Designing a nanobody against a MaoC-like protein

The target is a MaoC-like domain-containing protein from Rhodospirillales. The site is a mostly helical, largely hydrophobic surface, bordered by a strand and a loop.

Target sequence, possibly one domain of the protein: MAGLSVGERFEQVVTFDEAGARAFAALVGDFNPAHHDEDFASKGRFGGLIISGTQSTGMMMAMTATYLAGKGKALGLDYSFKFRKAVRMGESVTMAWEVTHVTAKPGLGDIIDMTGTLTVHSTGEVAVTGTGKAVLLADQAAE

Starting nanobody: QVQLQESGGGLVQAGGSLRLSCAASGNFFSSSIMGWYRQAPGKEREFVAAINWGGRTEYADSVKGRFTISRDNAKNTVYLQMNSLKPEDTAVYYCASFNMGYWGQGTQVTVSS

Here is the predicted structure of the unmutated complex.
């Protein structure tokens, strides 16, 4: 089985262009005016449109799904995110995950624990923190 | 591995039409928001159109009424029908998975006046 090591890290850079981020929010059904209404958003705490949390967290989760799929069959078990700061539309960010624990479970596979961050390039601030747990299944023949 | 492969680009006169296709490998397609971006020389990449898993669509204002995005989940393919093309539509067109941040290699569309 291709395994993971504690400390293993993967990342991607994402730019949230305004038109794409507004489209994403609409297409997932997030109609909070903070993502759609410039007048509402400009008067709010953040001074302009912000991305949907469904986009940032959904993309961060998708990174782990894709990375683990390159290692074998994987299932997500538990994800948690904290929104530390809003991310303005137009920002570029680095989304990164690090493996923090690998626990072998006989008969099942490896339980992979990960921590993640979304860091905004313009400020250097961490806007989202997350934890993830997935299983990398060991037994291809039992399927 | 996830791969996106565009086809259908080419040279067309203003007022003409082209249909772009993007074939996706892997089993992520039916649960993804798929779409198109474009990049003209010297300009930033810009959003064109997107379609969700249920067929709802969003378009950039500059292409509304002229471009139509559609998808065929059985073929893991998203399409962009481009009508009434203008020289301003000249760009490399990229297929994208919005959920995963994946991009195709791009296909050139050139609209001559």
């Amino acid at each position: 089985m291709a395994g993971l090591s504690v400390g293993e890290r993967f990342e991607q850079v994402v730019t949230f262009d305004e038109a794409g981020a507004r489209a994403f929010a609409a297409l997932v059904g997030d109609f909070n005016p903070a993502h759609h209404d410039e007048d509402f958003a400009s008067k709010g705490r953040f001074g302009g449109l912000i991305i949907s949390g469904t986009q940032s967290t959904g993309m961060m989760m998708a990174m782990t799904a894709t990375y683990l799929a390159g290692k074998g069959k994987a299932l997500g078990l538990d994800y948690s995110f904290k929104f530390r700061k809003a991310v303005r539309m137009g920002e570029s960010v680095t989304m990164a995950w690090e493996v923090t624990h690998v626990t072998a479970k006989p008969g099942l596979g490896d339980i992979i624990d990960m921590t993640g961050t979304l860091t905004v390039h313009s400020t250097g601030e961490v806007a989202v923190t997350g934890t993830g747990k997935a299983v990398l299944l060991a037994d291809q023949a039992a399927e | 591995q996830v791969q996106l492969q565009e086809s259908g680009g080419g040279l067309v006169q203003a007022g003409g039409s082209l249909r772009l296709s993007c074939a996706a490998s892997g089993n992520f397609f039916s649960s993804s928001i798929m779409g198109w971006y474009r990049q003209a020389p010297g300009k930033e990449r810009e959003f064109v159109a997107a379609i969700n898993w249920g067929g709802r669509t969003e378009y950039a204002d500059s292409v509304k009424g002229r471009f139509t995005i559609s998808r065929d989940n059985a073929k893991n393919t998203v399409y962009l029908q481009m009508n009434s093309l203008k020289p301003e539509d000249t760009a490399v067109y990229y297929c994208a998975s919005f959920n995963m941040g994946y991009w195709g290699q791009g296909t050139q569309v050139t609209v001559s006046s």

The structures and the effect of every substitution are inferred from computation, not measured. Numbering is sequential along each chain rather than by an antibody scheme, and residues are the nanobody's unless marked as the target's.

At the start, I33 in CDR1 rests against target F24 and L27. CDR2 gathers around target L27, CDR3 reaches target F24 and T66, and framework residues Y37 and F47 also meet the site. Each mutant is built on, and compared with, the current lead, meaning the best design so far.

1. What does I to L at position 33 do? Result: It is computed to be strongly unfavorable. I33 sits against target F24 and L27, whereas the mutant has no reliable placement on the target. The two side chains are equal in size, so where they branch probably matters.

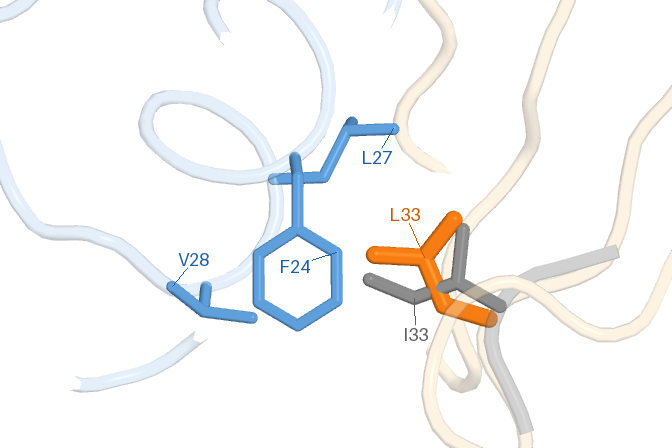
I to L at position 33 beside target F24, L27 and V28, with the old side chain gray, the new one orange and target residues blue. Each close-up shows one of several predicted models, with close polar atoms joined by dashes; the text counts only contacts that most of the models share.

2. What about W to I at position 53, T to V at 57 and N to V at 99? Result: Together they are computed to be very unfavorable. W53 lies against target V28, while T57 and N99 only graze the site. The mutant's pose is uncertain, and no single substitution can be blamed.

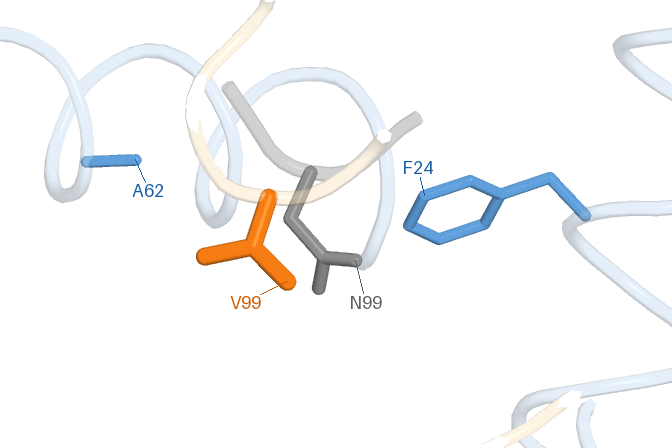
N to V at position 99, overlaid on the current lead's pose, with target F24 and A62.

3. How do I to P at position 33 and Y to M at 102 fare? Result: The pair is computed to be highly unfavorable. The original residues contact target F24, L27 and T66, and no convincing complex emerges without them. Proline may distort the CDR1 backbone, though its effect is not isolated.

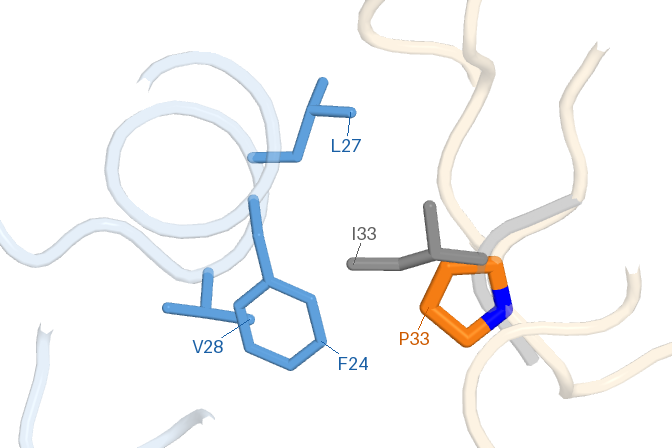
I to P at position 33, overlaid on the current lead's pose, with target F24, L27 and V28.

4. What happens with N to L at position 99 and Y to L at 102? Result: This mutant is computed to be favorable and becomes the current lead. Where N99 only brushes the surface, L99 settles against target F24 and G58. L102 gives up the contact with target T66, and R56 gains a hydrogen bond to the backbone of target A26. Leucine plausibly suits the nonpolar patch better than asparagine, but either substitution could contribute.

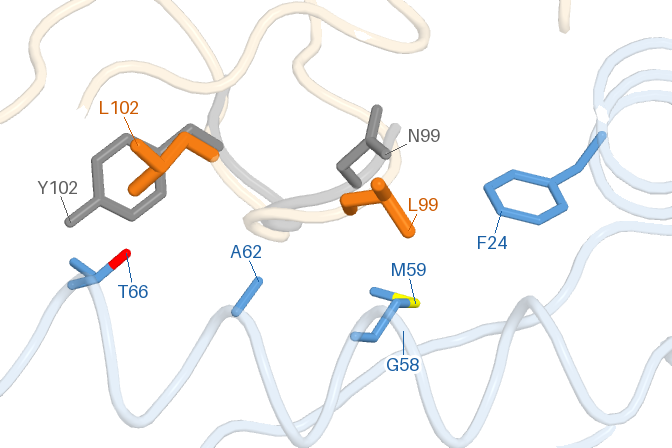
N to L at position 99 and Y to L at 102, with target F24, G58, M59, A62 and T66.

5. What comes of I to A at position 51, G to S at 54 and M to Y at 100? Result: The combination is computed to be favorable, and all three carry forward. Y100 leans on target A62, where M100 meets target T66. Position 51 still grazes target L27, position 54 still lacks a lasting contact, and the R56 hydrogen bond disappears. A ring covering a small alanine may help, although the credit belongs to the set.

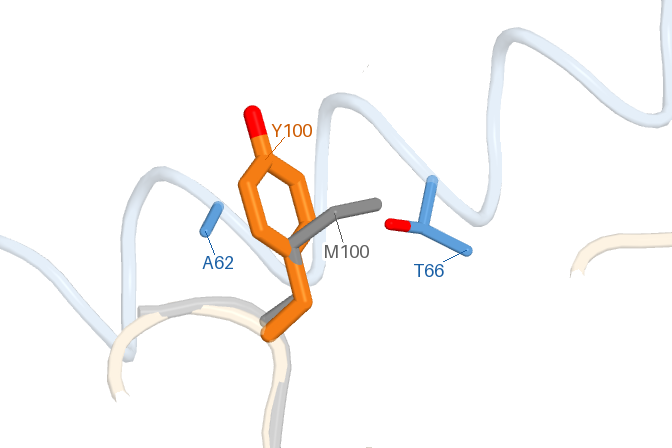
M to Y at position 100, with target A62 and T66.

6. How about A to L at position 50 and Y to F at 100? Result: They are computed to be strongly unfavorable. A50 lightly touches target L27 and Y100 covers target A62, but the mutant cannot be placed reliably. Crowding at 50 or loss of the tyrosine hydroxyl could be responsible.

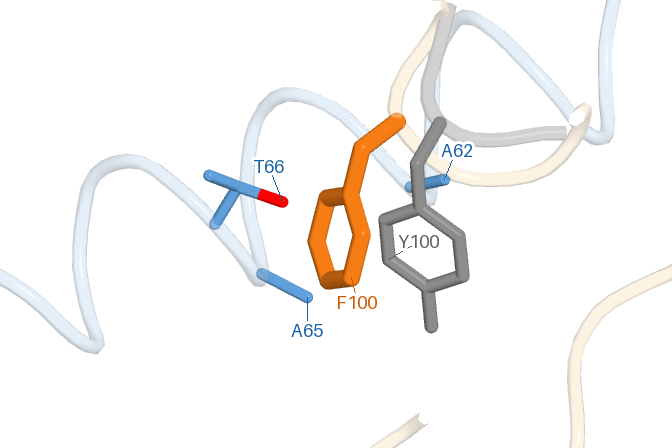
Y to F at position 100, overlaid on the current lead's pose, with target A62, A65 and T66.

7. What follows from N to R at position 52, T to R at 57 and L to M at 99? Result: This set is computed to be very unfavorable. N52 hydrogen bonds to the backbone of target L27, and L99 meets target F24 and G58. The mutant has no dependable pose, perhaps because two long, charged arginines fit poorly beside target L27.

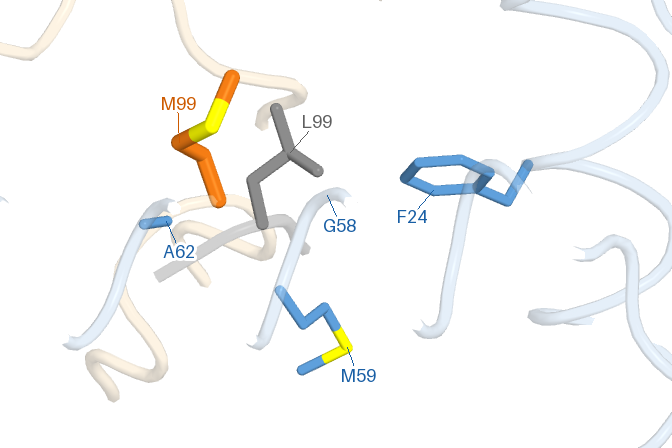
L to M at position 99, overlaid on the current lead's pose, with target F24, G58, M59 and A62.

8. What do I to Y at position 33 and E to Y at 58 do? Result: By a wide margin, they are computed to be unfavorable. Both original residues contact target L27, and two aromatic rings may overfill that space. The mutant's placement is too uncertain to confirm this.

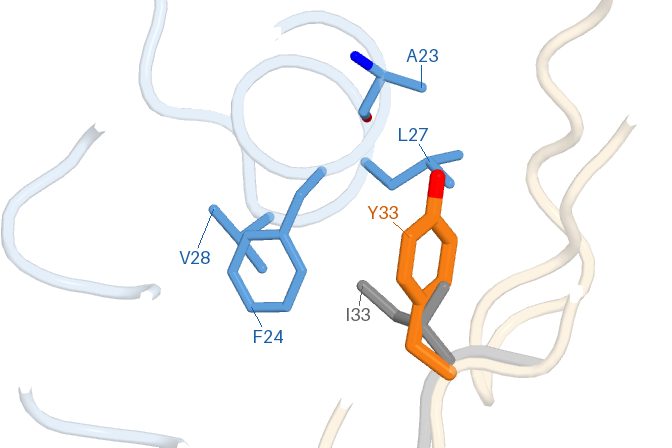
I to Y at position 33, overlaid on the current lead's pose, with target A23, F24, L27 and V28.

9. What does E to L at position 58 do alone? Result: It is computed to be highly unfavorable. E58 lies along target A23, A26 and L27, all nonpolar, yet leucine yields no trustworthy pose. The contacts do not explain this; glutamate's shape or charge may matter.

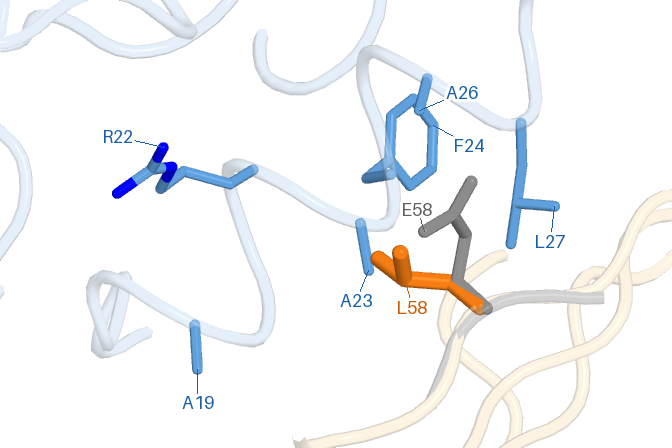
E to L at position 58, overlaid on the current lead's pose, with target A19, R22, A23, F24, A26 and L27.

10. How do I to Y at position 33 and W to Y at 53 fare? Result: The pair is computed to be strongly unfavorable. No clear pose emerges. In the current lead, W53 only skims target V28 while I33 presses on target F24 and L27, making position 33 the likelier, though unproven, cause.

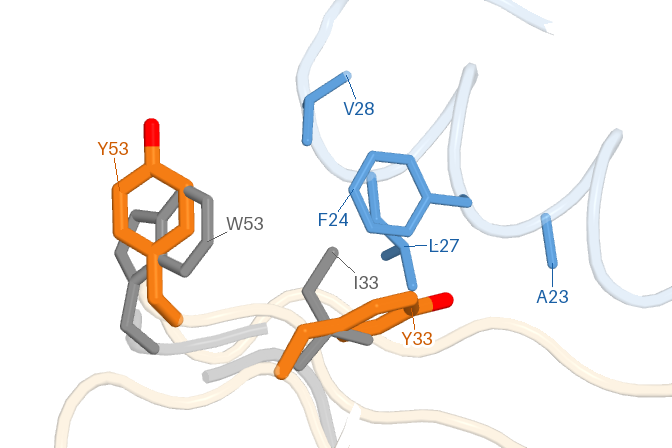
I to Y at position 33 and W to Y at 53, overlaid on the current lead's pose, with target A23, F24, L27 and V28.

11. What about W to M at position 53, F to W at 98 and G to Q at 101? Result: This mutant is computed to be very unfavorable. W98 keeps target G20 and F24 and adds target A23 and L27, while L99 gains target M59. M53 loses its light touch on target V28, and Q101 only grazes target Q12, V14 and M59. These contacts leave the large setback unexplained, and show that more packing need not mean a better design.

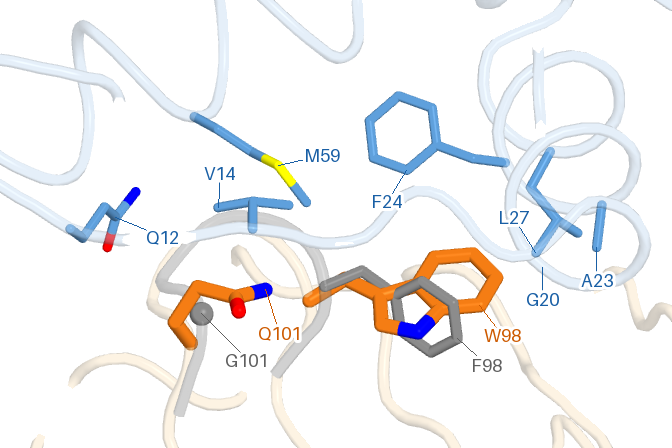
F to W at position 98 and G to Q at 101, with target Q12, V14, G20, A23, F24, L27 and M59.

12. What is the effect of A to G at position 51? Result: It is computed to be roughly neutral, and the current lead keeps A51. Either residue only brushes target L27, so the methyl group appears to contribute little.

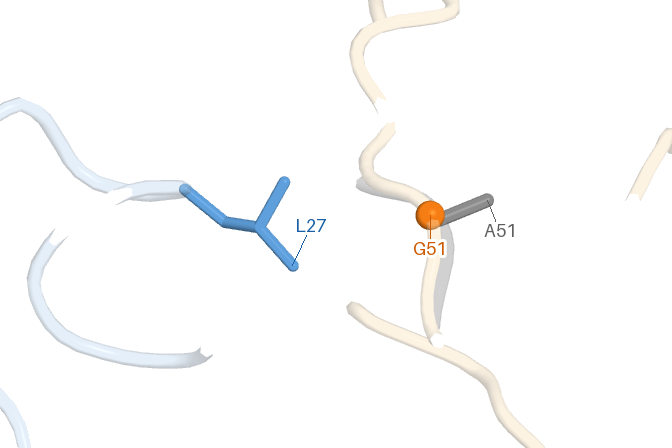
A to G at position 51, with target L27.

13. What happens with G to N at position 101? Result: The substitution is computed to be favorable and joins the current lead. Glycine hardly reaches target Q12 and M59, whereas asparagine rests against both and hydrogen bonds to target Q12. As the only substitution, it earns the credit, probably by pairing one amide with another at the site's polar edge.

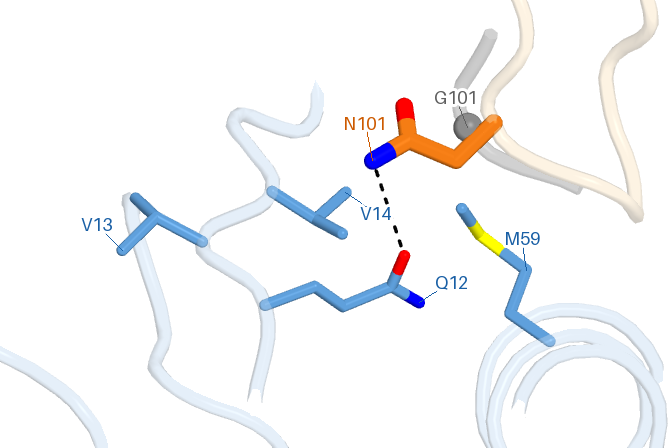
G to N at position 101, with target Q12, V13, V14 and M59.

14. What comes of A to F at position 50, F to Q at 98 and N to Y at 101? Result: The trio is computed to be highly unfavorable. It adds bulk near target L27, removes the ring lying on target G20 and F24, and replaces the amide bonded to target Q12. Any of these could explain why no reliable pose remains.

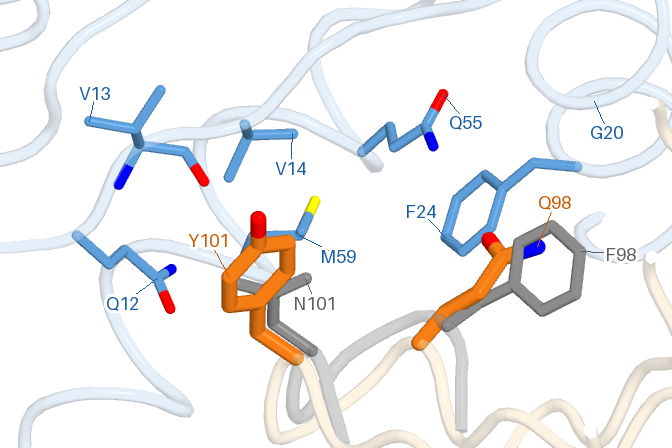
N to Y at position 101 and F to Q at 98, overlaid on the current lead's pose, with target residues including Q12, G20, F24 and M59.

15. How does I to V at position 33 fare? Result: The computed effect is about neutral, so I33 stays. Valine keeps the contacts with target F24 and L27. Like isoleucine, and unlike leucine, proline or tyrosine, it branches at the beta carbon, which may be the shape this spot needs.

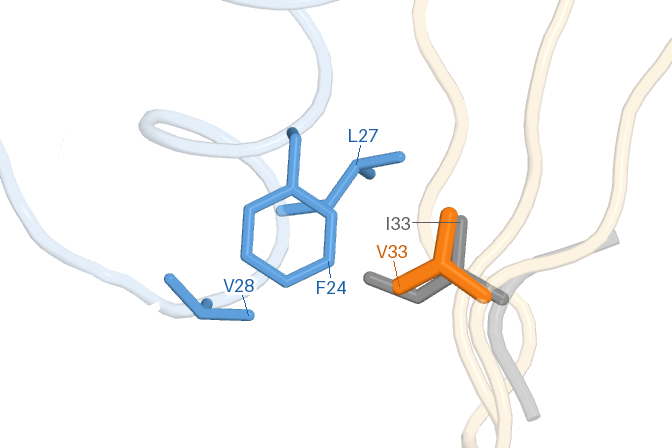
I to V at position 33, with target F24, L27 and V28.

16. What do F to Y at position 98, L to Y at 99 and Y to D at 100 do? Result: They are computed to be strongly unfavorable. Y98 holds target F24 but loses target G20, and D100 only skims target Q12, A62 and T66. Y99 adds target M59 and R56 meets target L27, but those gains seem not to offset the lost packing.

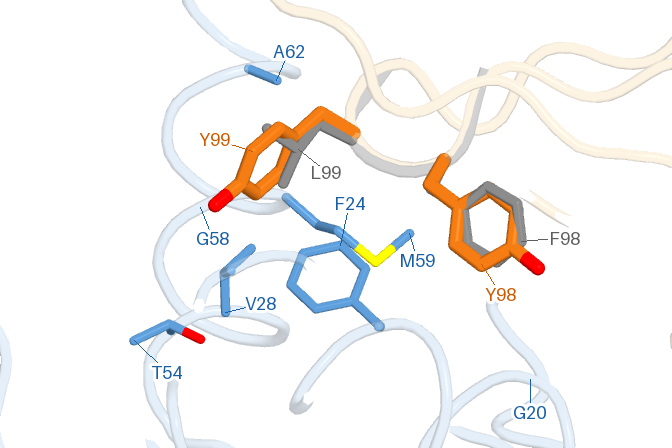
L to Y at position 99 and F to Y at 98, with target residues including G20, F24, G58 and M59.

The best design is mutant 13, computed to be far more favorable than the start, with a confidently predicted interface. It carries A51, S54, L99, Y100, N101 and L102.

Final nanobody: QVQLQESGGGLVQAGGSLRLSCAASGNFFSSSIMGWYRQAPGKEREFVAAANWSGRTEYADSVKGRFTISRDNAKNTVYLQMNSLKPEDTAVYYCASFLYNLWGQGTQVTVSS

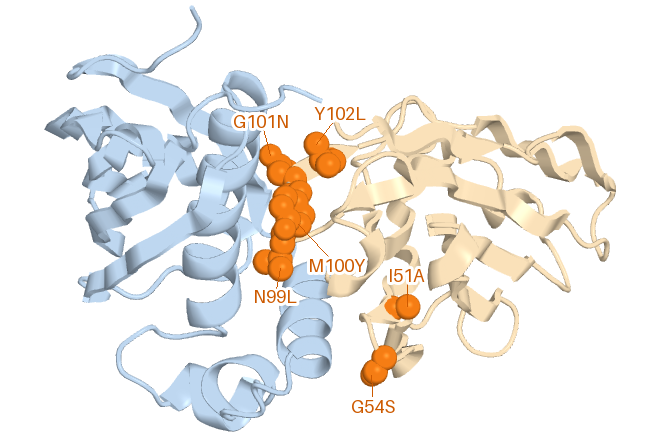
The final complex, with the target pale blue, the nanobody pale orange and side chains that differ from the start as orange spheres.

The predictions favor a binder that surrounds target F24 and L27 with closely fitting side chains: beta-branched isoleucine or valine at 33, phenylalanine at 98 and leucine at 99, with tyrosine at 100 covering nearby target A62. The evidence for 98 to 100 comes only from combined substitutions. Polar residues complete the interface, with N101 hydrogen bonding to target Q12, N52 bonding to the backbone of target L27, and E58 lying along the helix. In the framework, Y37 bonds to target D17 and F47 covers target A19, G20 and A23, though neither is varied.

The predictions argue most clearly against leucine at 33 or 58, so hydrophobicity alone is a poor guide. Combinations with proline or tyrosine at 33, bulk at 50, arginines at 52 and 57, or replacements for W53 or F98 also fare badly. Overall, they favor snug nonpolar packing at the center and a well-placed hydrogen bond at the edge.